Student: The site on this bacterial acylphosphatase combines a helix bearing acidic side chains, methionine and arginine with an adjacent strand whose backbone offers hydrogen bonds. How can one nanobody satisfy both?

Target: MPTVHYIIAGTVQGVGFRRFVMLNAQRLGLRGFVANLEDGTVECVAQGDMDTISELEMLLRQGPHHSDVTSITCTDVDNSRTYTQFRII

Starting nanobody: EVQLVESGGGLVQAGGSLRLSCAASGFTIRGGNSYWYRQAPGKEREWVAAISSGGSTKYADSVKGRFTISRDNSKNTVYLQMNSLKPEDTAVYYCNVLKIGRGREGVDYWGQGTQVTVSS

In silico complex, binder last:
Amino acid sequence: MPTVHYIIAGTVQGVGFRRFVMLNAQRLGLRGFVANLEDGTVECVAQGDMDTISELEMLLRQGPHHSDVTSITCTDVDNSRTYTQFRII
Amino acid sequence: EVQLVESGGGLVQAGGSLRLSCAASGFTIRGGNSYWYRQAPGKEREWVAAISSGGSTKYADSVKGRFTISRDNSKNTVYLQMNSLKPEDTAVYYCNVLKIGRGREGVDYWGQGTQVTVSS
């Protein structure tokens, strides 16, 4: 099952970013998680259909209206575990 | 070998229209998302529009209803139709593609940009 790991940088913590990601990922039927990292970035793992992951990626780039996404890096994750839901962690 | 080349910028009066093109070579845009960004003098680069691999589109609030992103997979080209242009739209416009890499890091491709100047 396709799984992509994203690191999102910019003004992305303390602006509702994780909630924005969770709500959109759940609506899209994706599995995985979103978390704040100590360096000020947001980590997002999205698992599901690749076209659906692409929809989430556009939303990650946009972000909620008080955020400012300056860069995204991503990696196709080999041998990933199966996620059963999408959570904030 | 991989290139994104923007074209179609120029000088236009307020209220006018321009169509930007971003032609890709060395890879196929069909399998990923394509984005337009812009950077005005003295400002940080900002996201403007996106088109997904499946054809869904999204826009920044400042351009919604005036700009349209589209893609022609047969020409490996993404477009930005800009209508009802305002002086505030003056910027260098960049196209961007994020291509997921196999087993490691995705590759972020940027064009050199095309200048759009909107006079009042």

Tutor: We can ask that of each candidate, comparing it with the template, the best design so far. All structures and outcomes here are a model's predictions, not laboratory measurements. Numbering runs sequentially along each chain, not by an antibody scheme.

Student: Would E105I, in the binder's CDR3, change binding?

Tutor: Yes, it is predicted to bind more strongly, and becomes the template. Both side chains only graze the target's C74 and T75, but binder R104 gains a backbone hydrogen bond to D76 and a salt bridge to D78. Removing a negative charge near those target acids may help.

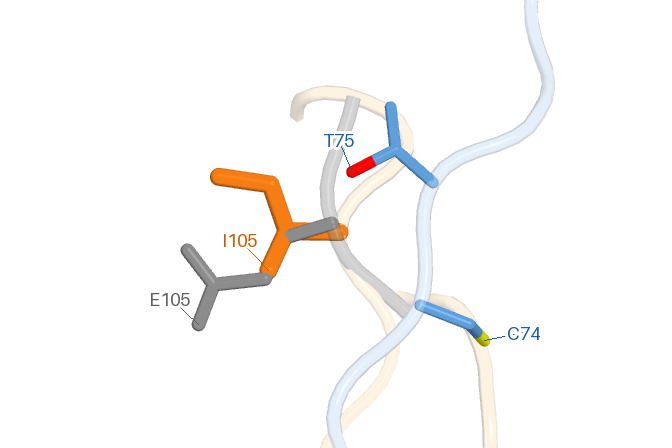
E105I beside target C74 and T75, with the old side chain gray, the new one orange and target residues blue. Here and below, any dashes link polar atoms that lie close in one sampled model; the discussion ignores those that don't recur across predictions.

Student: Could S52F in CDR2, with I105R, boost affinity?

Tutor: Yes, a boost is predicted, and both carry forward. F52 trades serine's hydrogen bond to the target's E55 for broad contact with helix residues D51, S54, E55 and M58. R105 reaches the target's strands at I7, T73 and C74. Either substitution could be responsible.

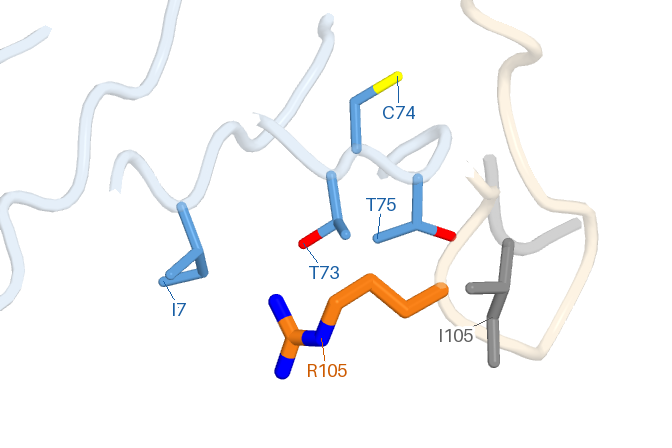
I105R with target I7, T73, C74 and T75.

Student: Any benefit from N96R with R102I, both in CDR3?

Tutor: None, the pair is a severe predicted liability, leaving no reliable pose. N96 lay near the target's R61, so another arginine might be repelled, though R102I, which alters a slight contact with target T75 and D76, may contribute.

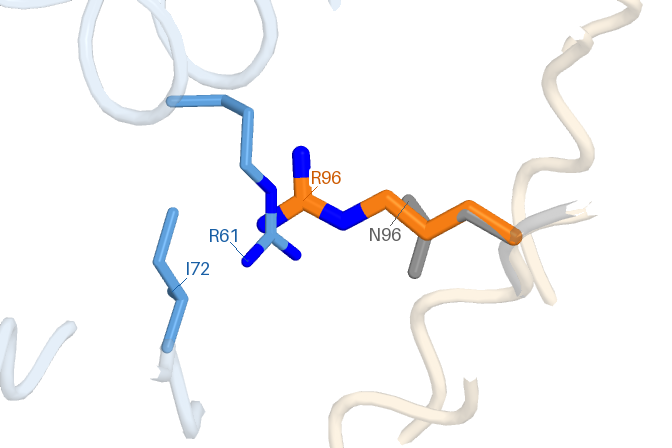
N96R laid onto the earlier pose, with target R61 and I72.

Student: Does G101Y in CDR3 weaken the hold?

Tutor: No, the modelled hold is about the same, so the template stays. Glycine's backbone bonds to the target's C74, T75 and D76, and tyrosine keeps the last two. New contacts from binder V107 and D108 may offset the loss.

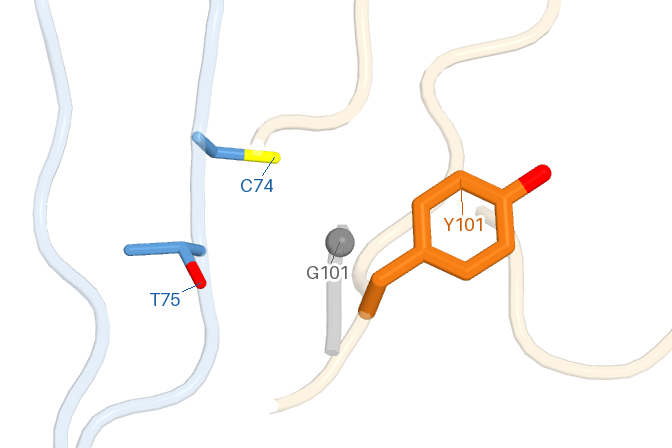
G101Y with target C74 and T75.

Student: How do I100L and V107T, in CDR3, affect the bound state?

Tutor: It is predicted to be stabilised, and this becomes the template. L100 still lies against the target's C74, T75 and D76, but exchanges M50 for V4. T107 just brushes target I72, where valine had no steady contact. Leucine may fit better, but its effect isn't isolated.

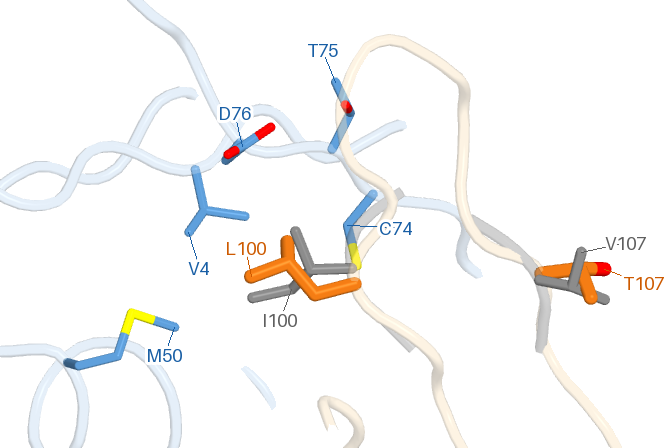
I100L and V107T with target V4, M50, C74, T75 and D76.

Student: Would reverting with F52S and L100I make a difference?

Tutor: Yes, predicted binding is weaker. S52 regains its hydrogen bond to target E55 but gives up contact with D51 and S54, while I100 loses target V4 and D76. Reduced coverage at either position could explain it.

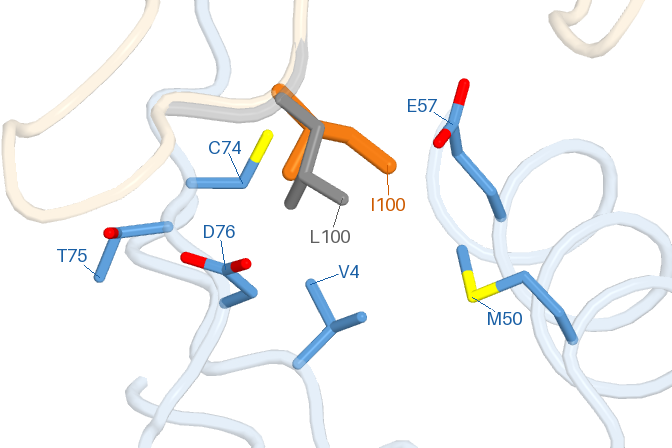
L100I with target V4, M50, E57, C74, T75 and D76.

Student: Could L100P with G101S raise affinity?

Tutor: No, it likely stays level, and the template remains. Proline loses the target's V4, and S101 keeps only the backbone bond to D76. Binder R105 also loses the bonds it makes to target H5 in the template. These losses don't explain the level result.

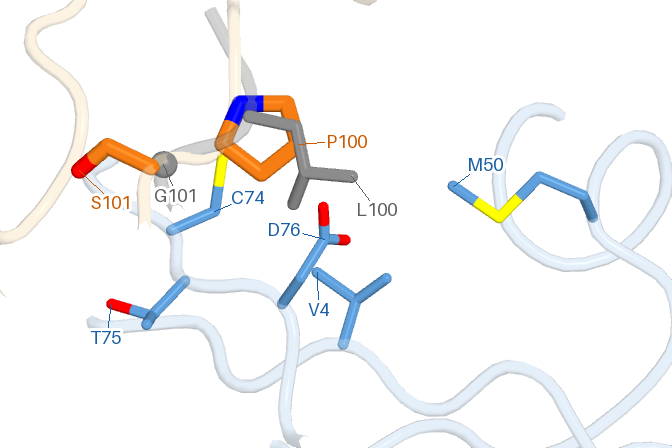
L100P and G101S with target V4, M50, C74, T75 and D76.

Student: Any benefit from G101Y on the current template?

Tutor: Neither benefit nor harm is predicted, so it isn't kept. Again the backbone bond to target C74 goes while those to T75 and D76 survive, and binder L100 picks up target M50.

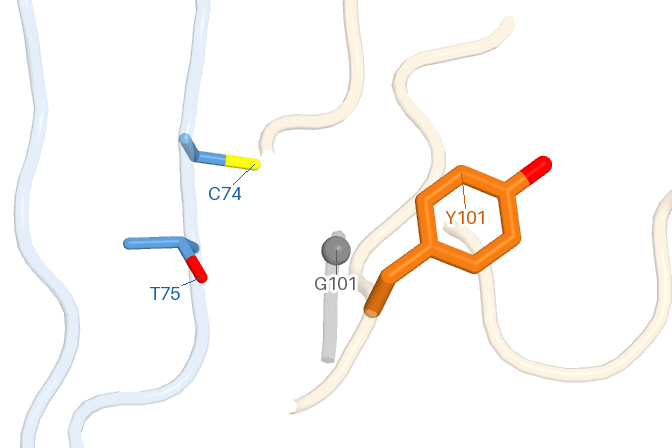
G101Y with target C74 and T75.

Student: Does N33Y in CDR1, with S56K in CDR2, loosen the hold?

Tutor: Yes, the predicted hold is greatly reduced, with no trustworthy pose. N33 hydrogen-bonded to the target's S54 and E57, and S56 to its D51. Larger residues may not fit so close to the helix, though either substitution could be at fault.

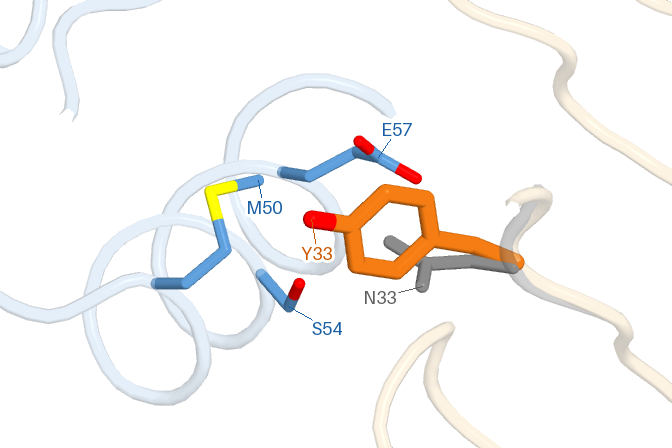
N33Y laid onto the earlier pose, with target M50, S54 and E57.

Student: What do L98E and R105P, in CDR3, do to the bound state?

Tutor: They are predicted to destabilise it. L98 nestled against the target's E57, I72 and C74. Glutamate forms a salt bridge with target R61 but sits near the like-charged E57, which loses its bonds to binder N33 and Y35. Proline, meanwhile, cannot supply arginine's hydrogen bonds to target H5 and T73.

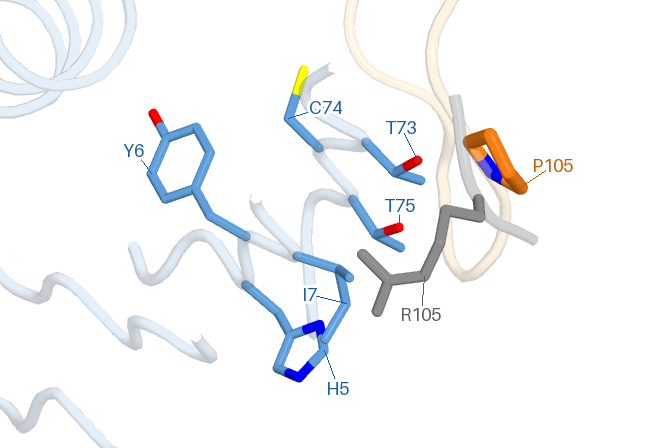
R105P with target H5, Y6, I7, T73, C74 and T75.

Student: Would F52I alone alter binding?

Tutor: Yes, it is predicted to bind far more weakly. Isoleucine only skims the target's S54 and E55, losing D51 and M58. Being hydrophobic seems insufficient here; the ring's broad face probably matters.

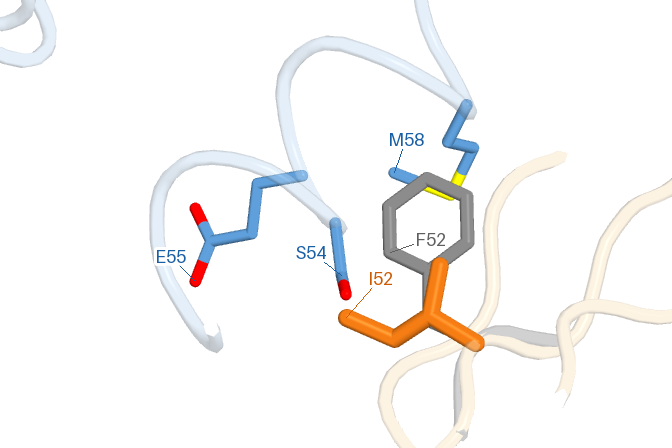
F52I, with the old binder laid onto the new pose, beside target S54, E55 and M58.

Student: Could F52L with R105I improve affinity?

Tutor: No, it likely reduces it sharply. Of the ring's four target partners, leucine keeps only E55. I105 touches target T73 but makes no hydrogen bonds. This fits a preference for the ring, although both substitutions remove contacts.

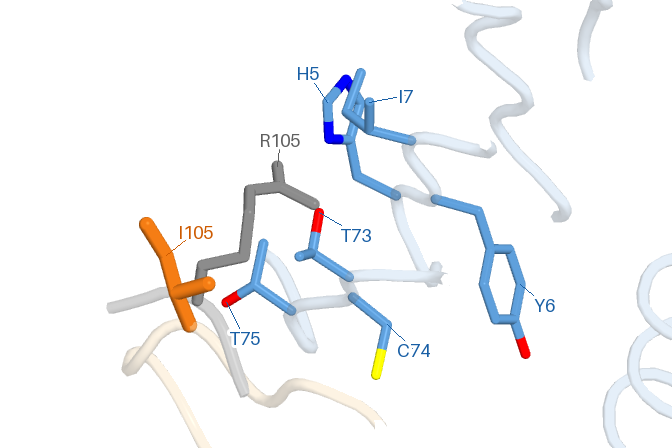
R105I with target H5, Y6, I7, T73, C74 and T75.

Student: Any benefit from G32S in CDR1?

Tutor: Yes, a predicted benefit, making this the template. Neither residue steadily touches the target, though binder N96 gains a hydrogen bond to target R61. Serine might steady the loop, but the contacts don't establish why it helps.

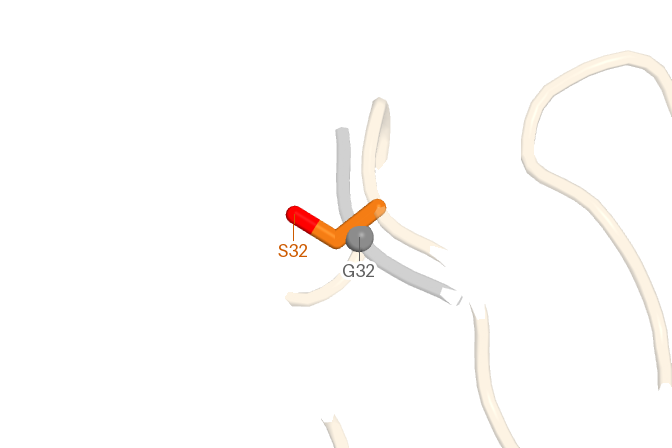
G32S, with no target residue close enough to be drawn.

Student: Does N33Q with L98A reduce the hold?

Tutor: Yes, drastically in the prediction, and no dependable pose emerges. Glutamine may be too long for asparagine's bonds to target S54 and E57, and alanine too short to fill leucine's place against target I72 and C74. Their effects can't be separated.

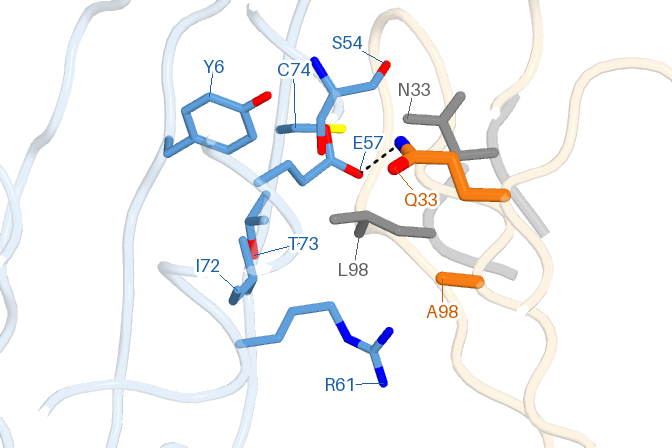
L98A and N33Q with target Y6, S54, E57, R61, I72, T73 and C74.

Student: How does the bound state respond to S53Y in CDR2 with N96T?

Tutor: It is strongly destabilised in the model. Y53 presses on the target's M50, which serine hardly reached, and T96 keeps the bond to target R61. But binder F52 loses target D51 and M58, so the new contacts may come at the ring's expense.

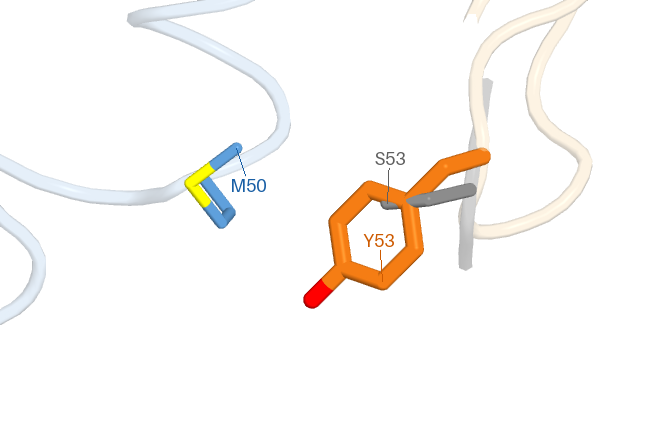
S53Y with target M50.

Student: Would L98W change binding?

Tutor: Yes, predicted binding is far weaker. Tryptophan bonds to the target's E57 and leans on R61, but leaves I72 and C74. The pose shifts, and binder N33 and Y35 lose E57. The indole is probably too bulky for this space between helix and strand.

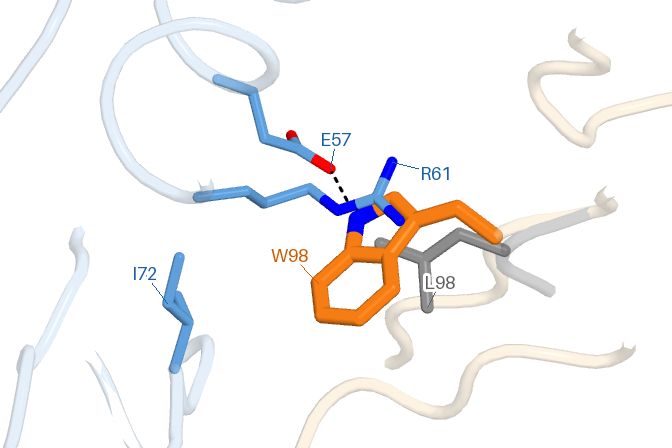
L98W, with the old binder laid onto the new pose, beside target E57, R61 and I72.

Student: Could G101S by itself boost affinity?

Tutor: No, a large drop is predicted. Only its backbone bond to target D76 survives, and binder R105 loses contacts with target T73 and C74. Yet serine was tolerated alongside L100P on an earlier template, so its cost seems to depend on context.

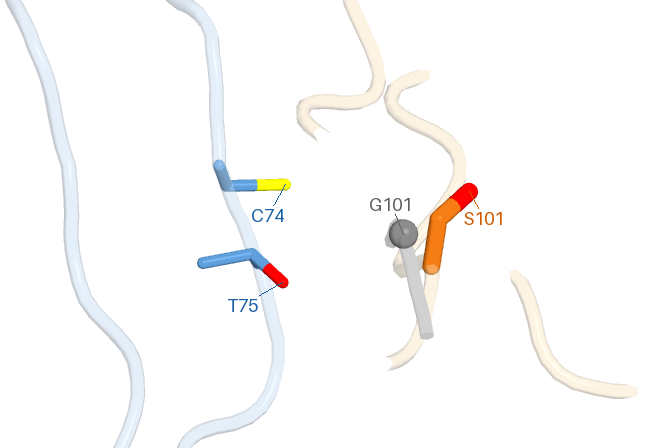
G101S with target C74 and T75.

Student: Any benefit from K58N in CDR2 with G101V?

Tutor: None, they are a major predicted liability. N58 gives up lysine's salt bridge to the target's E55. V101 loses all of glycine's backbone bonds to the target strand, and binder R105 lets go of target H5. Either substitution could account for the drop.

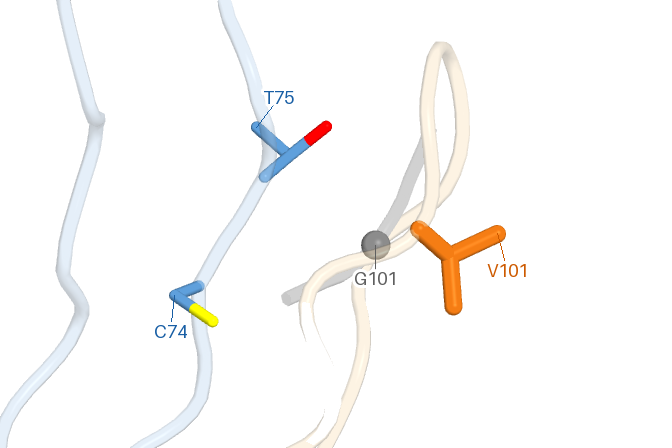
G101V with target C74 and T75.

Student: Does G103I in CDR3 weaken the hold?

Tutor: No, the predicted hold is essentially unaffected, and the template stays. Glycine only brushed the target's T75 and D76, and isoleucine makes no steady contact, so it probably faces solvent. Binder G101 loses its bond to T75 without evident cost.

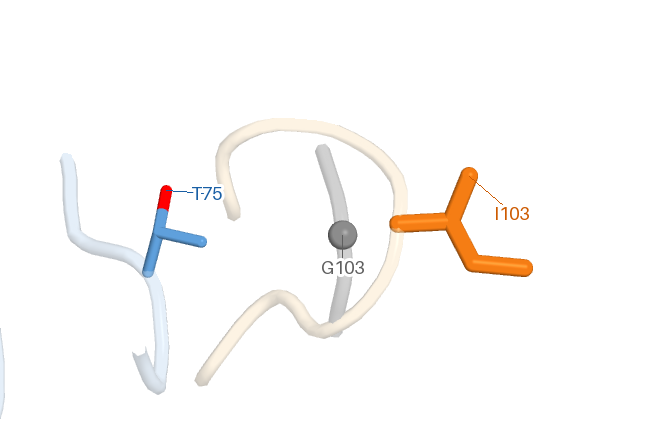
G103I with target T75.

Student: Which design is best overall?

Tutor: The one carrying G32S, S52F, I100L, E105R and V107T. It is predicted to bind far better than the start, with a confidently modelled interface.

Final nanobody: EVQLVESGGGLVQAGGSLRLSCAASGFTIRGSNSYWYRQAPGKEREWVAAIFSGGSTKYADSVKGRFTISRDNSKNTVYLQMNSLKPEDTAVYYCNVLKLGRGRRGTDYWGQGTQVTVSS

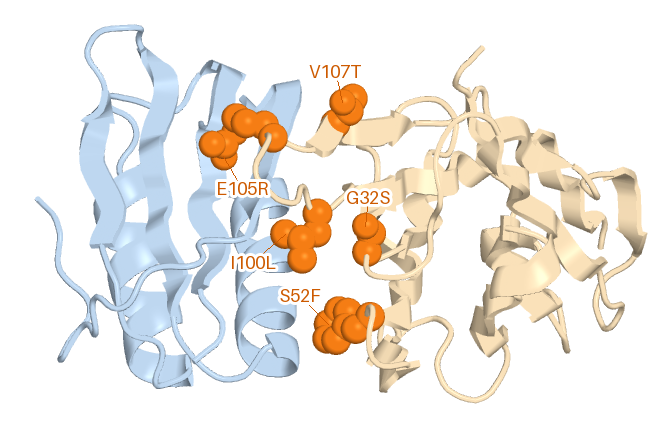
The final complex, with the target pale blue, the binder pale orange and side chains that differ from the start as orange spheres.

Student: So what does this target want from a binder?

Tutor: Along the helix, the predictions favor an aromatic ring at binder position 52, covering target D51 to M58. Around it, the binder keeps polar partners: N33 and Y35 for target E57, S56 for D51, K58 for E55, and N96 and D108 for R61.

At the strands, they favor leucine at binder positions 98 and 100, backbone pairing from G101 and G106 to target C74, and a long hydrogen-bond donor, R105, reaching target H5 and T73. Serine at binder position 32 seems to help indirectly. Several of these preferences rest on paired substitutions or contacts alone, so they are tentative.

The predictions disfavor aliphatic replacements for F52 and tryptophan at 98. Less certainly, they warn against an acid or alanine at 98, larger residues at 33, arginine facing target R61, and serine or valine at 101, although tyrosine is tolerated there.